# Editing a minibinder against an EVE domain-containing protein

The target was an EVE domain-containing protein from the Solanaceae, the nightshade family; the sequence used may be just one domain of it. The binder was a 67-residue miniprotein with two helices followed by a long loop.

Target sequence: MGRKTEYWLLKTEPGEWSWEDQEANGGISKWDGVKNKQAQKYLKSMNIGDLCFFYHSGSKARRIVGVVSVTREWYTDDDDDGGGAVDVKAVGEMRRVVDLAEMKRDEGLKGFVLFKQSRLSVVPVEKGFWDKICEISGGFEGDE

Starting binder sequence: QPSREEITRFARRILARLVAAGIITALEAAHILRRIRRKLRHIALGLDPNEPVDPGQSPYDDDDDDQ

Co-folded model of the target and the binder:
């Protein structure tokens, strides 16, 4: 049997690439542009079927708005600059948006890497944190 | 002078027509649009269009101003 689903969080500035952009035209995109070396290592470790929170960054956003799934594992091509990419597809919106501030106040999310690594664009999410965030949101569309 | 939003809207319209015509795939259209919007964002931030800034990062917005 294959390995278990892993969970992640992908940061995006919504003026560059929003949830609305991701949902358009079949909901699929190439997730490239990752240059931070640690973020690249995380991207490279993703498997097809892994789930990622879609996180809107920036001072006027800072919230989890949706979930995407990995549909193609890490690859390089002539169109990137050596950072590689995965492909992701929109799964669904969070039933309730989860703000960074409310996550920081939740005792069940103490130690979540997102709070400690503000410059990390690809964030690992342990299953316990994933489950807690989904509890806060009431889940996401397409979770069953 | 067109805004980022106006440029994006125009690009979306053209790319949608190309997908409908079978000239490009939905994945190719998304990739082109995301690259266009990334370049526009880098310009708005005063960065070289090719400056390597990770998705969701900014030298100005997420710099530990939660003090």

The site on the target included an acidic stretch (Glu13, Glu16 and Asp21) around Trp17, a strand from Ile28 to Trp31, and a loop from Asp32 to Asn36. The binder's second helix lay across much of this surface, and its loop continued toward the target's Ser57 and Arg119.

All structures and outcomes here are model predictions, and none has been checked by experiment. Each design made one edit to the working design, the best so far, and was compared with it.

## R38H

For binding to the target, R38H was predicted to be very harmful. Arg38, on the binder's second helix, had formed salt bridges with the target's Glu16 and Asp32 and a hydrogen bond to the Asp32 backbone. With histidine, the binder could not be placed reliably. A shorter, mostly neutral side chain probably could not span those acids. The starting binder remained the working design.

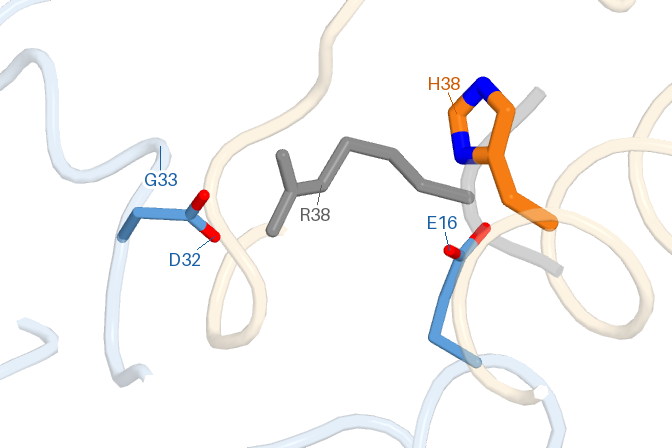
R38H beside the target's Glu16, Asp32 and Gly33, with the old side chain in gray, the new one in orange and target residues in blue. Dashes in these pictures mark polar contacts in a single prediction; the text counts only contacts that most of the models share.

## L33F

Predicted engagement of the target by the L33F variant waned sharply, and the edit was dropped. Leu33, on the second helix, had rested against the target's Trp17. Phenylalanine only grazed Trp17 and Asp21, and the binder's Arg34 lost its hydrogen bond to the target's Asp32 backbone. The rigid ring apparently fitted less well than a branched aliphatic chain.

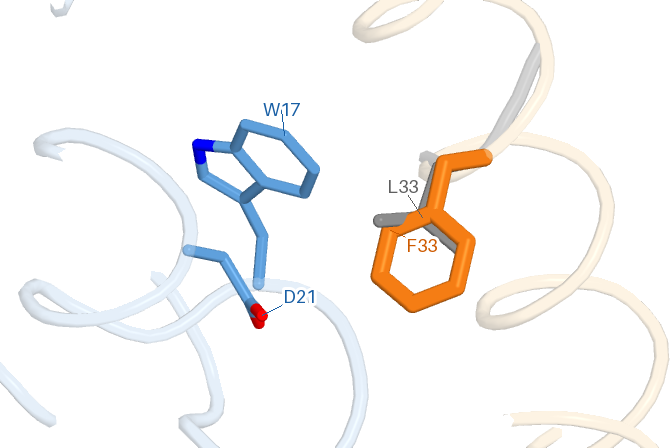
L33F beside the target's Trp17 and Asp21.

## Q57H

Q57H was computed to be strongly detrimental to binding and was discarded. In the binder's loop, Gln57 had leaned on the target's Arg119, whereas histidine found no lasting partner. The binder's Arg34 also lost contacts with the target's Lys30 and Trp31, and its Arg38 lost a backbone hydrogen bond. Glutamine may have helped position the loop in a way that also steadied the helix.

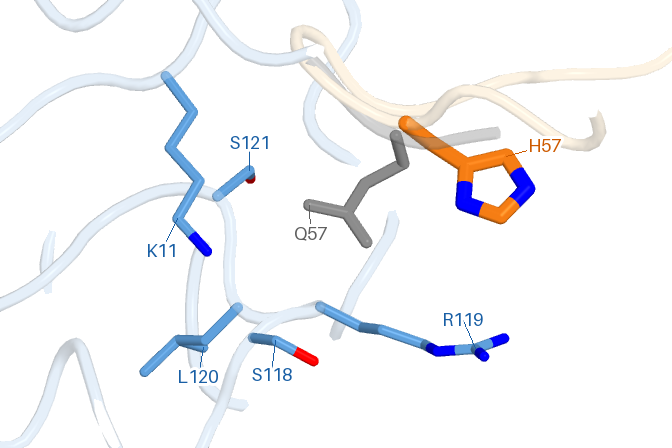
Q57H near the target's Lys11 and the stretch from Ser118 to Ser121.

## P55E

Scoring P55E suggested much poorer binding, so it was set aside. The binder's Pro55 had nestled against the target's Gly33 and Val34; with glutamate, no trustworthy arrangement of the complex emerged. Proline restricts the backbone and offers a compact nonpolar surface, and losing both may have unsettled the binder's loop.

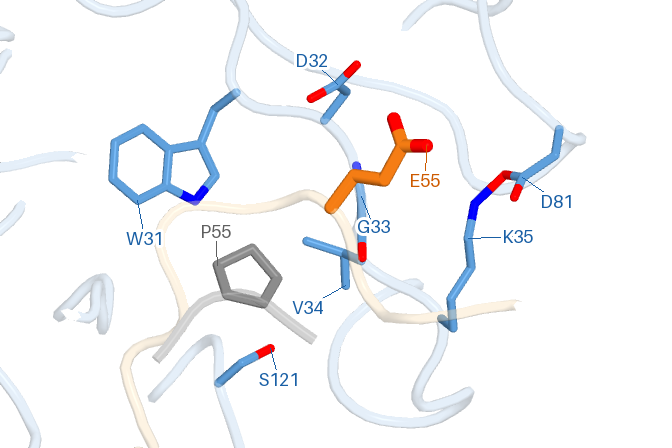
P55E, with the variant laid onto the working design's pose, near the target's Trp31 to Lys35, Asp81 and Ser121.

## A30Q

For binding, A30Q was predicted to be very harmful, and it was not kept. Ala30, on the second helix, had sat against the target's Trp17 and Ser29. The glutamine variant's position on the target was uncertain. Alanine's methyl group lets a helix approach closely, so a longer polar chain probably crowded the interface.

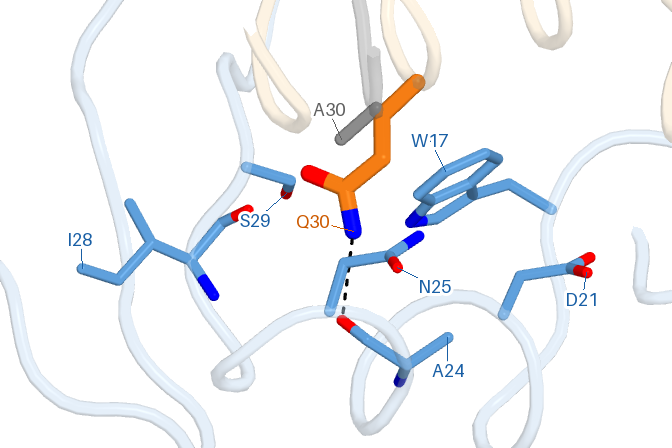
A30Q among the target's Trp17, Asp21, Asn25, Ile28 and Ser29.

## R34Y

Modelled engagement by the R34Y variant fell steeply, and arginine stayed. Midway along the second helix, Arg34 had lain against the target's Trp17 and Trp31, hydrogen-bonded to the backbone of Lys30 and Asp32, and formed a salt bridge with Asp32. Tyrosine touched Glu16 and Trp17 but made none of those polar bonds.

The helix seemed to shift. The binder's Arg35 paired with the target's Asp32 but also approached the like-charged Lys30, while contacts with the target's Asp21, Asn25 and Ile28 disappeared. Arginine's combination of charge, hydrogen-bond donors and a flat packing surface was probably hard to replace.

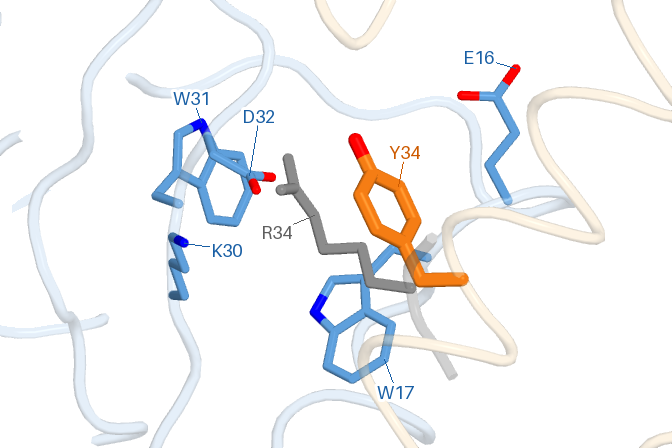
R34Y among the target's Glu16, Trp17, Lys30, Trp31 and Asp32.

## R38F

R38F was expected to be strongly detrimental to binding and was dropped. Phenylalanine still touched the target's Glu16, but lacked arginine's salt bridges to Glu16 and Asp32 and its backbone hydrogen bond. The binder's Arg34 also loosened from the target's Lys30 and Trp31. Together with R38H, this suggested that the position needed charge and reach more than bulk.

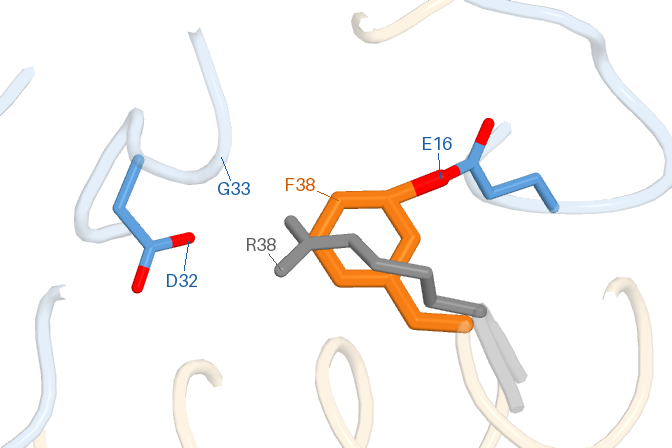
R38F beside the target's Glu16, Asp32 and Gly33.

## P55M

Scoring P55M pointed to far weaker binding, and proline was retained. Where the binder's Pro55 had fitted against the target's Gly33 and Val34, methionine left the model without a dependable placement. Since charged and nonpolar replacements both fared badly, proline's shape and rigidity were probably what mattered.

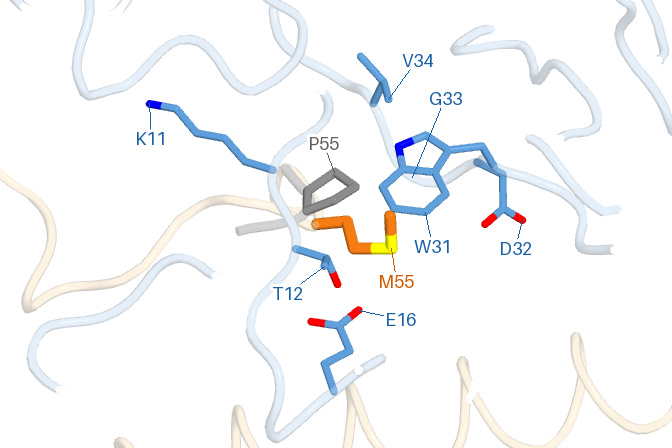
P55M near the target's Lys11, Thr12, Glu16 and Trp31 to Val34.

## P52Y

For predicted binding, P52Y was very harmful, and it was discarded. In the binder's loop, tyrosine touched the target's Lys35 just as Pro52 had, and found no new partner. Meanwhile, the binder's Arg34 and Arg38 lost hydrogen bonds to the target's backbone, and Arg34 left the target's Trp31. The edit may have given up proline's stiffness for nothing in return.

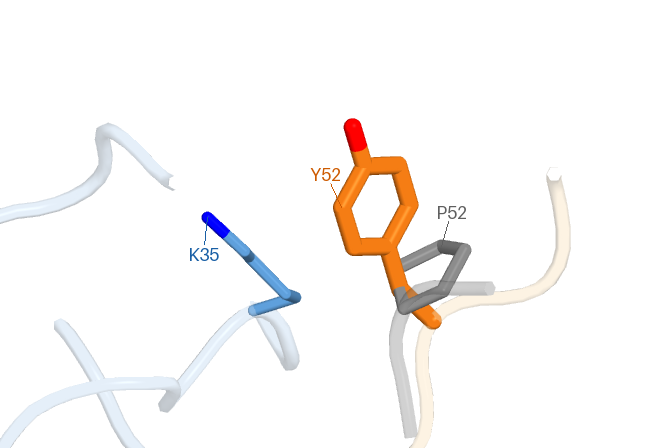
P52Y beside the target's Lys35.

## H31Y

Computed engagement by the H31Y variant weakened greatly, so the edit was set aside. His31, on the second helix, had lain against the target's Lys30 and hydrogen-bonded to Asp79. Tyrosine kept only the Lys30 contact. The binder's Arg37 gained packing against the target's Asp21, but its Arg34 lost contacts with Lys30 and Trp31. The longer ring was perhaps poorly placed to pair with Asp79.

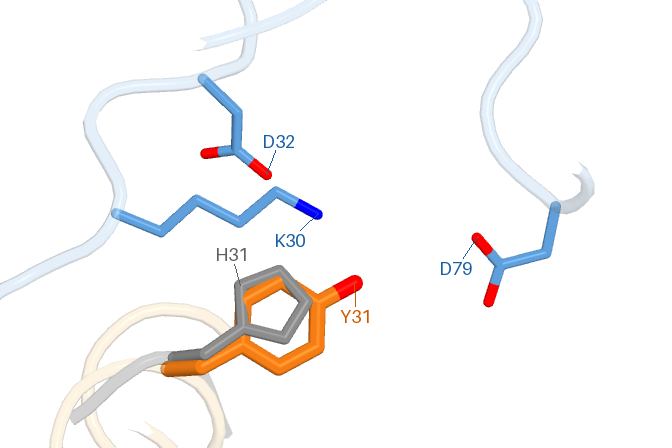
H31Y near the target's Lys30, Asp32 and Asp79.

## R41K

R41K was predicted to be strongly detrimental to binding and was not kept. Late in the second helix, lysine preserved Arg41's salt bridges with the target's Glu13 and Glu16, but no longer packed against Glu13. The binder's Arg34 lost contact with the target's Trp31, and its Arg38 lost the bond to the Asp32 backbone. Charge alone seemed insufficient; arginine's broad, flat tip may have helped seat the helix.

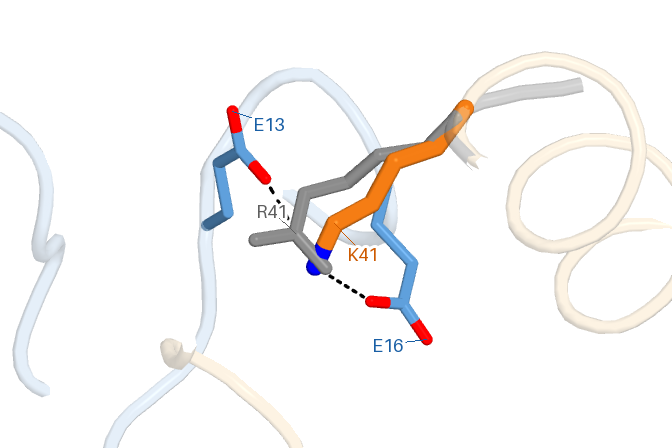
R41K beside the target's Glu13 and Glu16.

## H31N

Scoring H31N suggested poorer binding, and histidine stayed. Asparagine touched the target's Lys30 and hydrogen-bonded to its backbone, but lacked histidine's bond to Asp79. The binder's Leu27 also lost contact with Lys30. Both replacements at this position gave up Asp79, which may explain their shared decline, though the smaller one cost less.

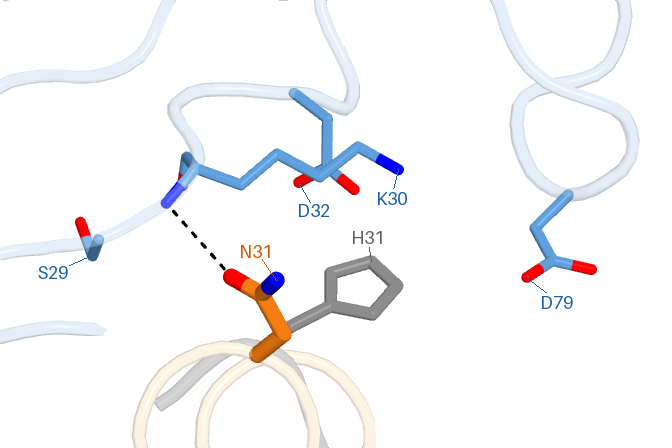
H31N near the target's Ser29, Lys30, Asp32 and Asp79.

## L27F

For binding to the target, L27F was predicted to be beneficial, and this variant became the working design. Early in the second helix, phenylalanine touched the same target residues as leucine had: Ile28, Ser29, Lys30 and Asp87. The contacts alone therefore did not explain the gain. A broader, flatter side chain may have covered this strand surface more fully.

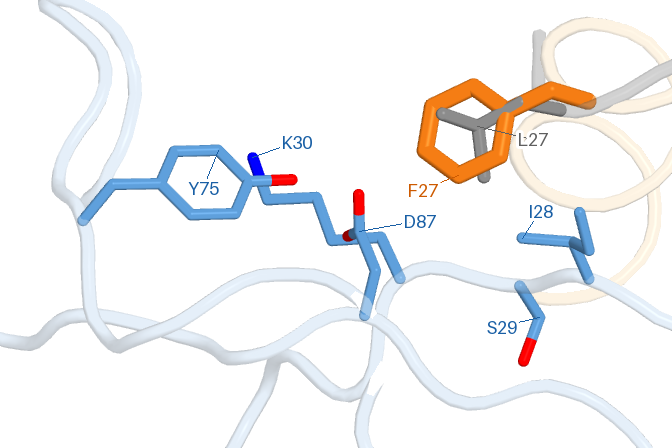
L27F among the target's Ile28, Ser29, Lys30, Tyr75 and Asp87.

## P52W

Predicted engagement by the P52W variant intensified, and the edit joined L27F in the working design. The binder's Pro52 had touched only the target's Lys35. Tryptophan kept that contact, extended to Gly33 and Asp81, and hydrogen-bonded to the Gly33 backbone. The binder's Arg35 also gained a salt bridge with the target's Asp81. Tryptophan's large ring system and its NH donor probably supplied what tyrosine had not, although tyrosine was tried before L27F was present.

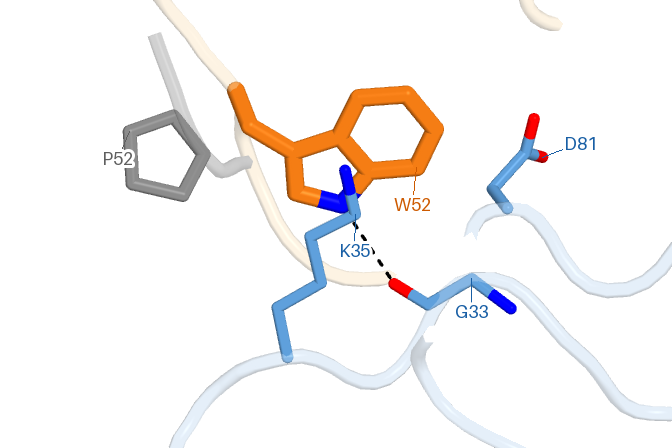
P52W beside the target's Gly33, Lys35 and Asp81.

## D61E

D61E was computed to be about neutral for binding, leaving the working design unchanged. Asp61, in the binder's acidic tail, had no persistent contact with the target, and glutamate merely brushed the target's Gly58 and Ser59. Lengthening a peripheral side chain without changing its charge apparently mattered little.

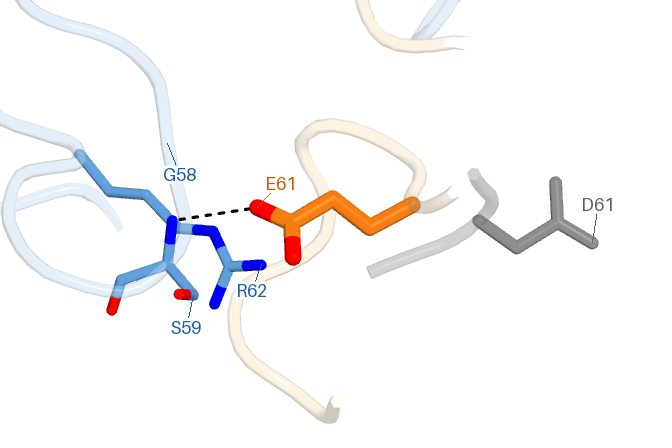
D61E near the target's Gly58, Ser59 and Arg62.

## W52R

Scoring W52R indicated weaker binding, so tryptophan was retained. Arginine only skimmed the target's Lys35, giving up the contacts with Gly33 and Asp81, and the binder's Arg35 lost its salt bridge to Asp81. A flexible, positive chain was probably a poor match beside a lysine. As with tyrosine, touching Lys35 without reaching Gly33 and Asp81 seemed insufficient.

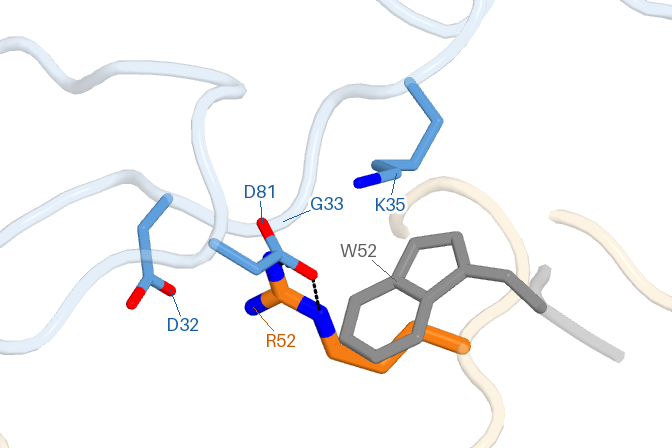
W52R near the target's Asp32, Gly33, Lys35 and Asp81.

## A30E

For binding, A30E was expected to be harmful, and it was dropped. Glutamate kept alanine's contact with the target's Trp17 and added a hydrogen bond to Asn25. However, the binder's Ala26 lost contact with Asn25, and its Arg34 lost both the salt bridge and the backbone hydrogen bond to the target's Asp32. As with glutamine, a longer side chain probably kept the helix from settling closely.

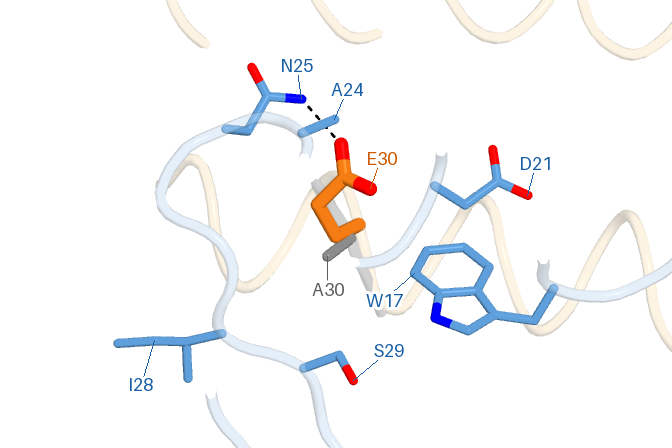
A30E among the target's Trp17, Asp21, Asn25, Ile28 and Ser29.

## R12K

Modelled engagement by the R12K variant persisted essentially unchanged, and the edit was not adopted. On the binder's first helix, lysine preserved Arg12's salt bridge with the target's Asp21. Far away, the binder's Asp63 gained contact with the target's Arg62, without evident benefit. Here, unlike at position 41, either positive side chain seemed adequate.

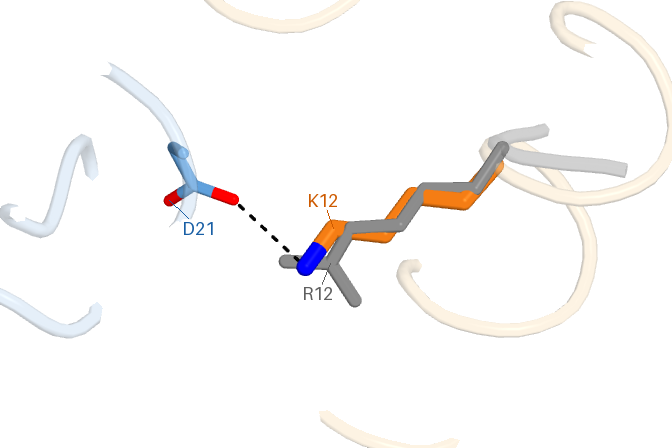
R12K beside the target's Asp21.

## The final design

The best design carried L27F and P52W. It was predicted to bind far better than the starting binder, and its interface was modelled with confidence.

Final binder sequence: QPSREEITRFARRILARLVAAGIITAFEAAHILRRIRRKLRHIALGLDPNEWVDPGQSPYDDDDDDQ

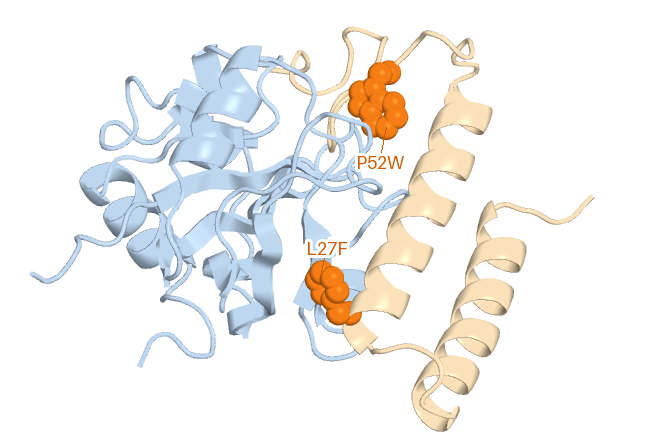
The whole final complex, with the target in pale blue, the binder in pale orange and the side chains that differ from the start as orange spheres.

## What this target wants from a binder

The predictions favored arginines along the binder's second helix, facing the target's acids. Arg34 joined the target's Trp17, Trp31 and Asp32; Arg38 spanned Glu16, Asp32 and Asp81; and Arg41 paired with Glu13 and Glu16. The binder's Arg35 and Arg37 added salt bridges but were never edited. Around these, the predictions favored phenylalanine at 27 against the target's strand, alanine at 30 and leucine at 33 beside its Trp17, and histidine at 31 near its Lys30 and Asp79.

In the binder's loop, they favored tryptophan at 52, reaching the target's Gly33, Lys35 and Asp81, together with proline at 55 and glutamine at 57. Binder positions 12 and 61 tolerated swaps that preserved charge.

The changes to avoid, by these predictions, were rings at binder positions 34 and 38, lysine at 41, long polar chains at 30, and replacement of Pro55. Aromatic bulk helped only in particular places, and many weaker designs disturbed Arg34's contacts, even when the edit lay elsewhere.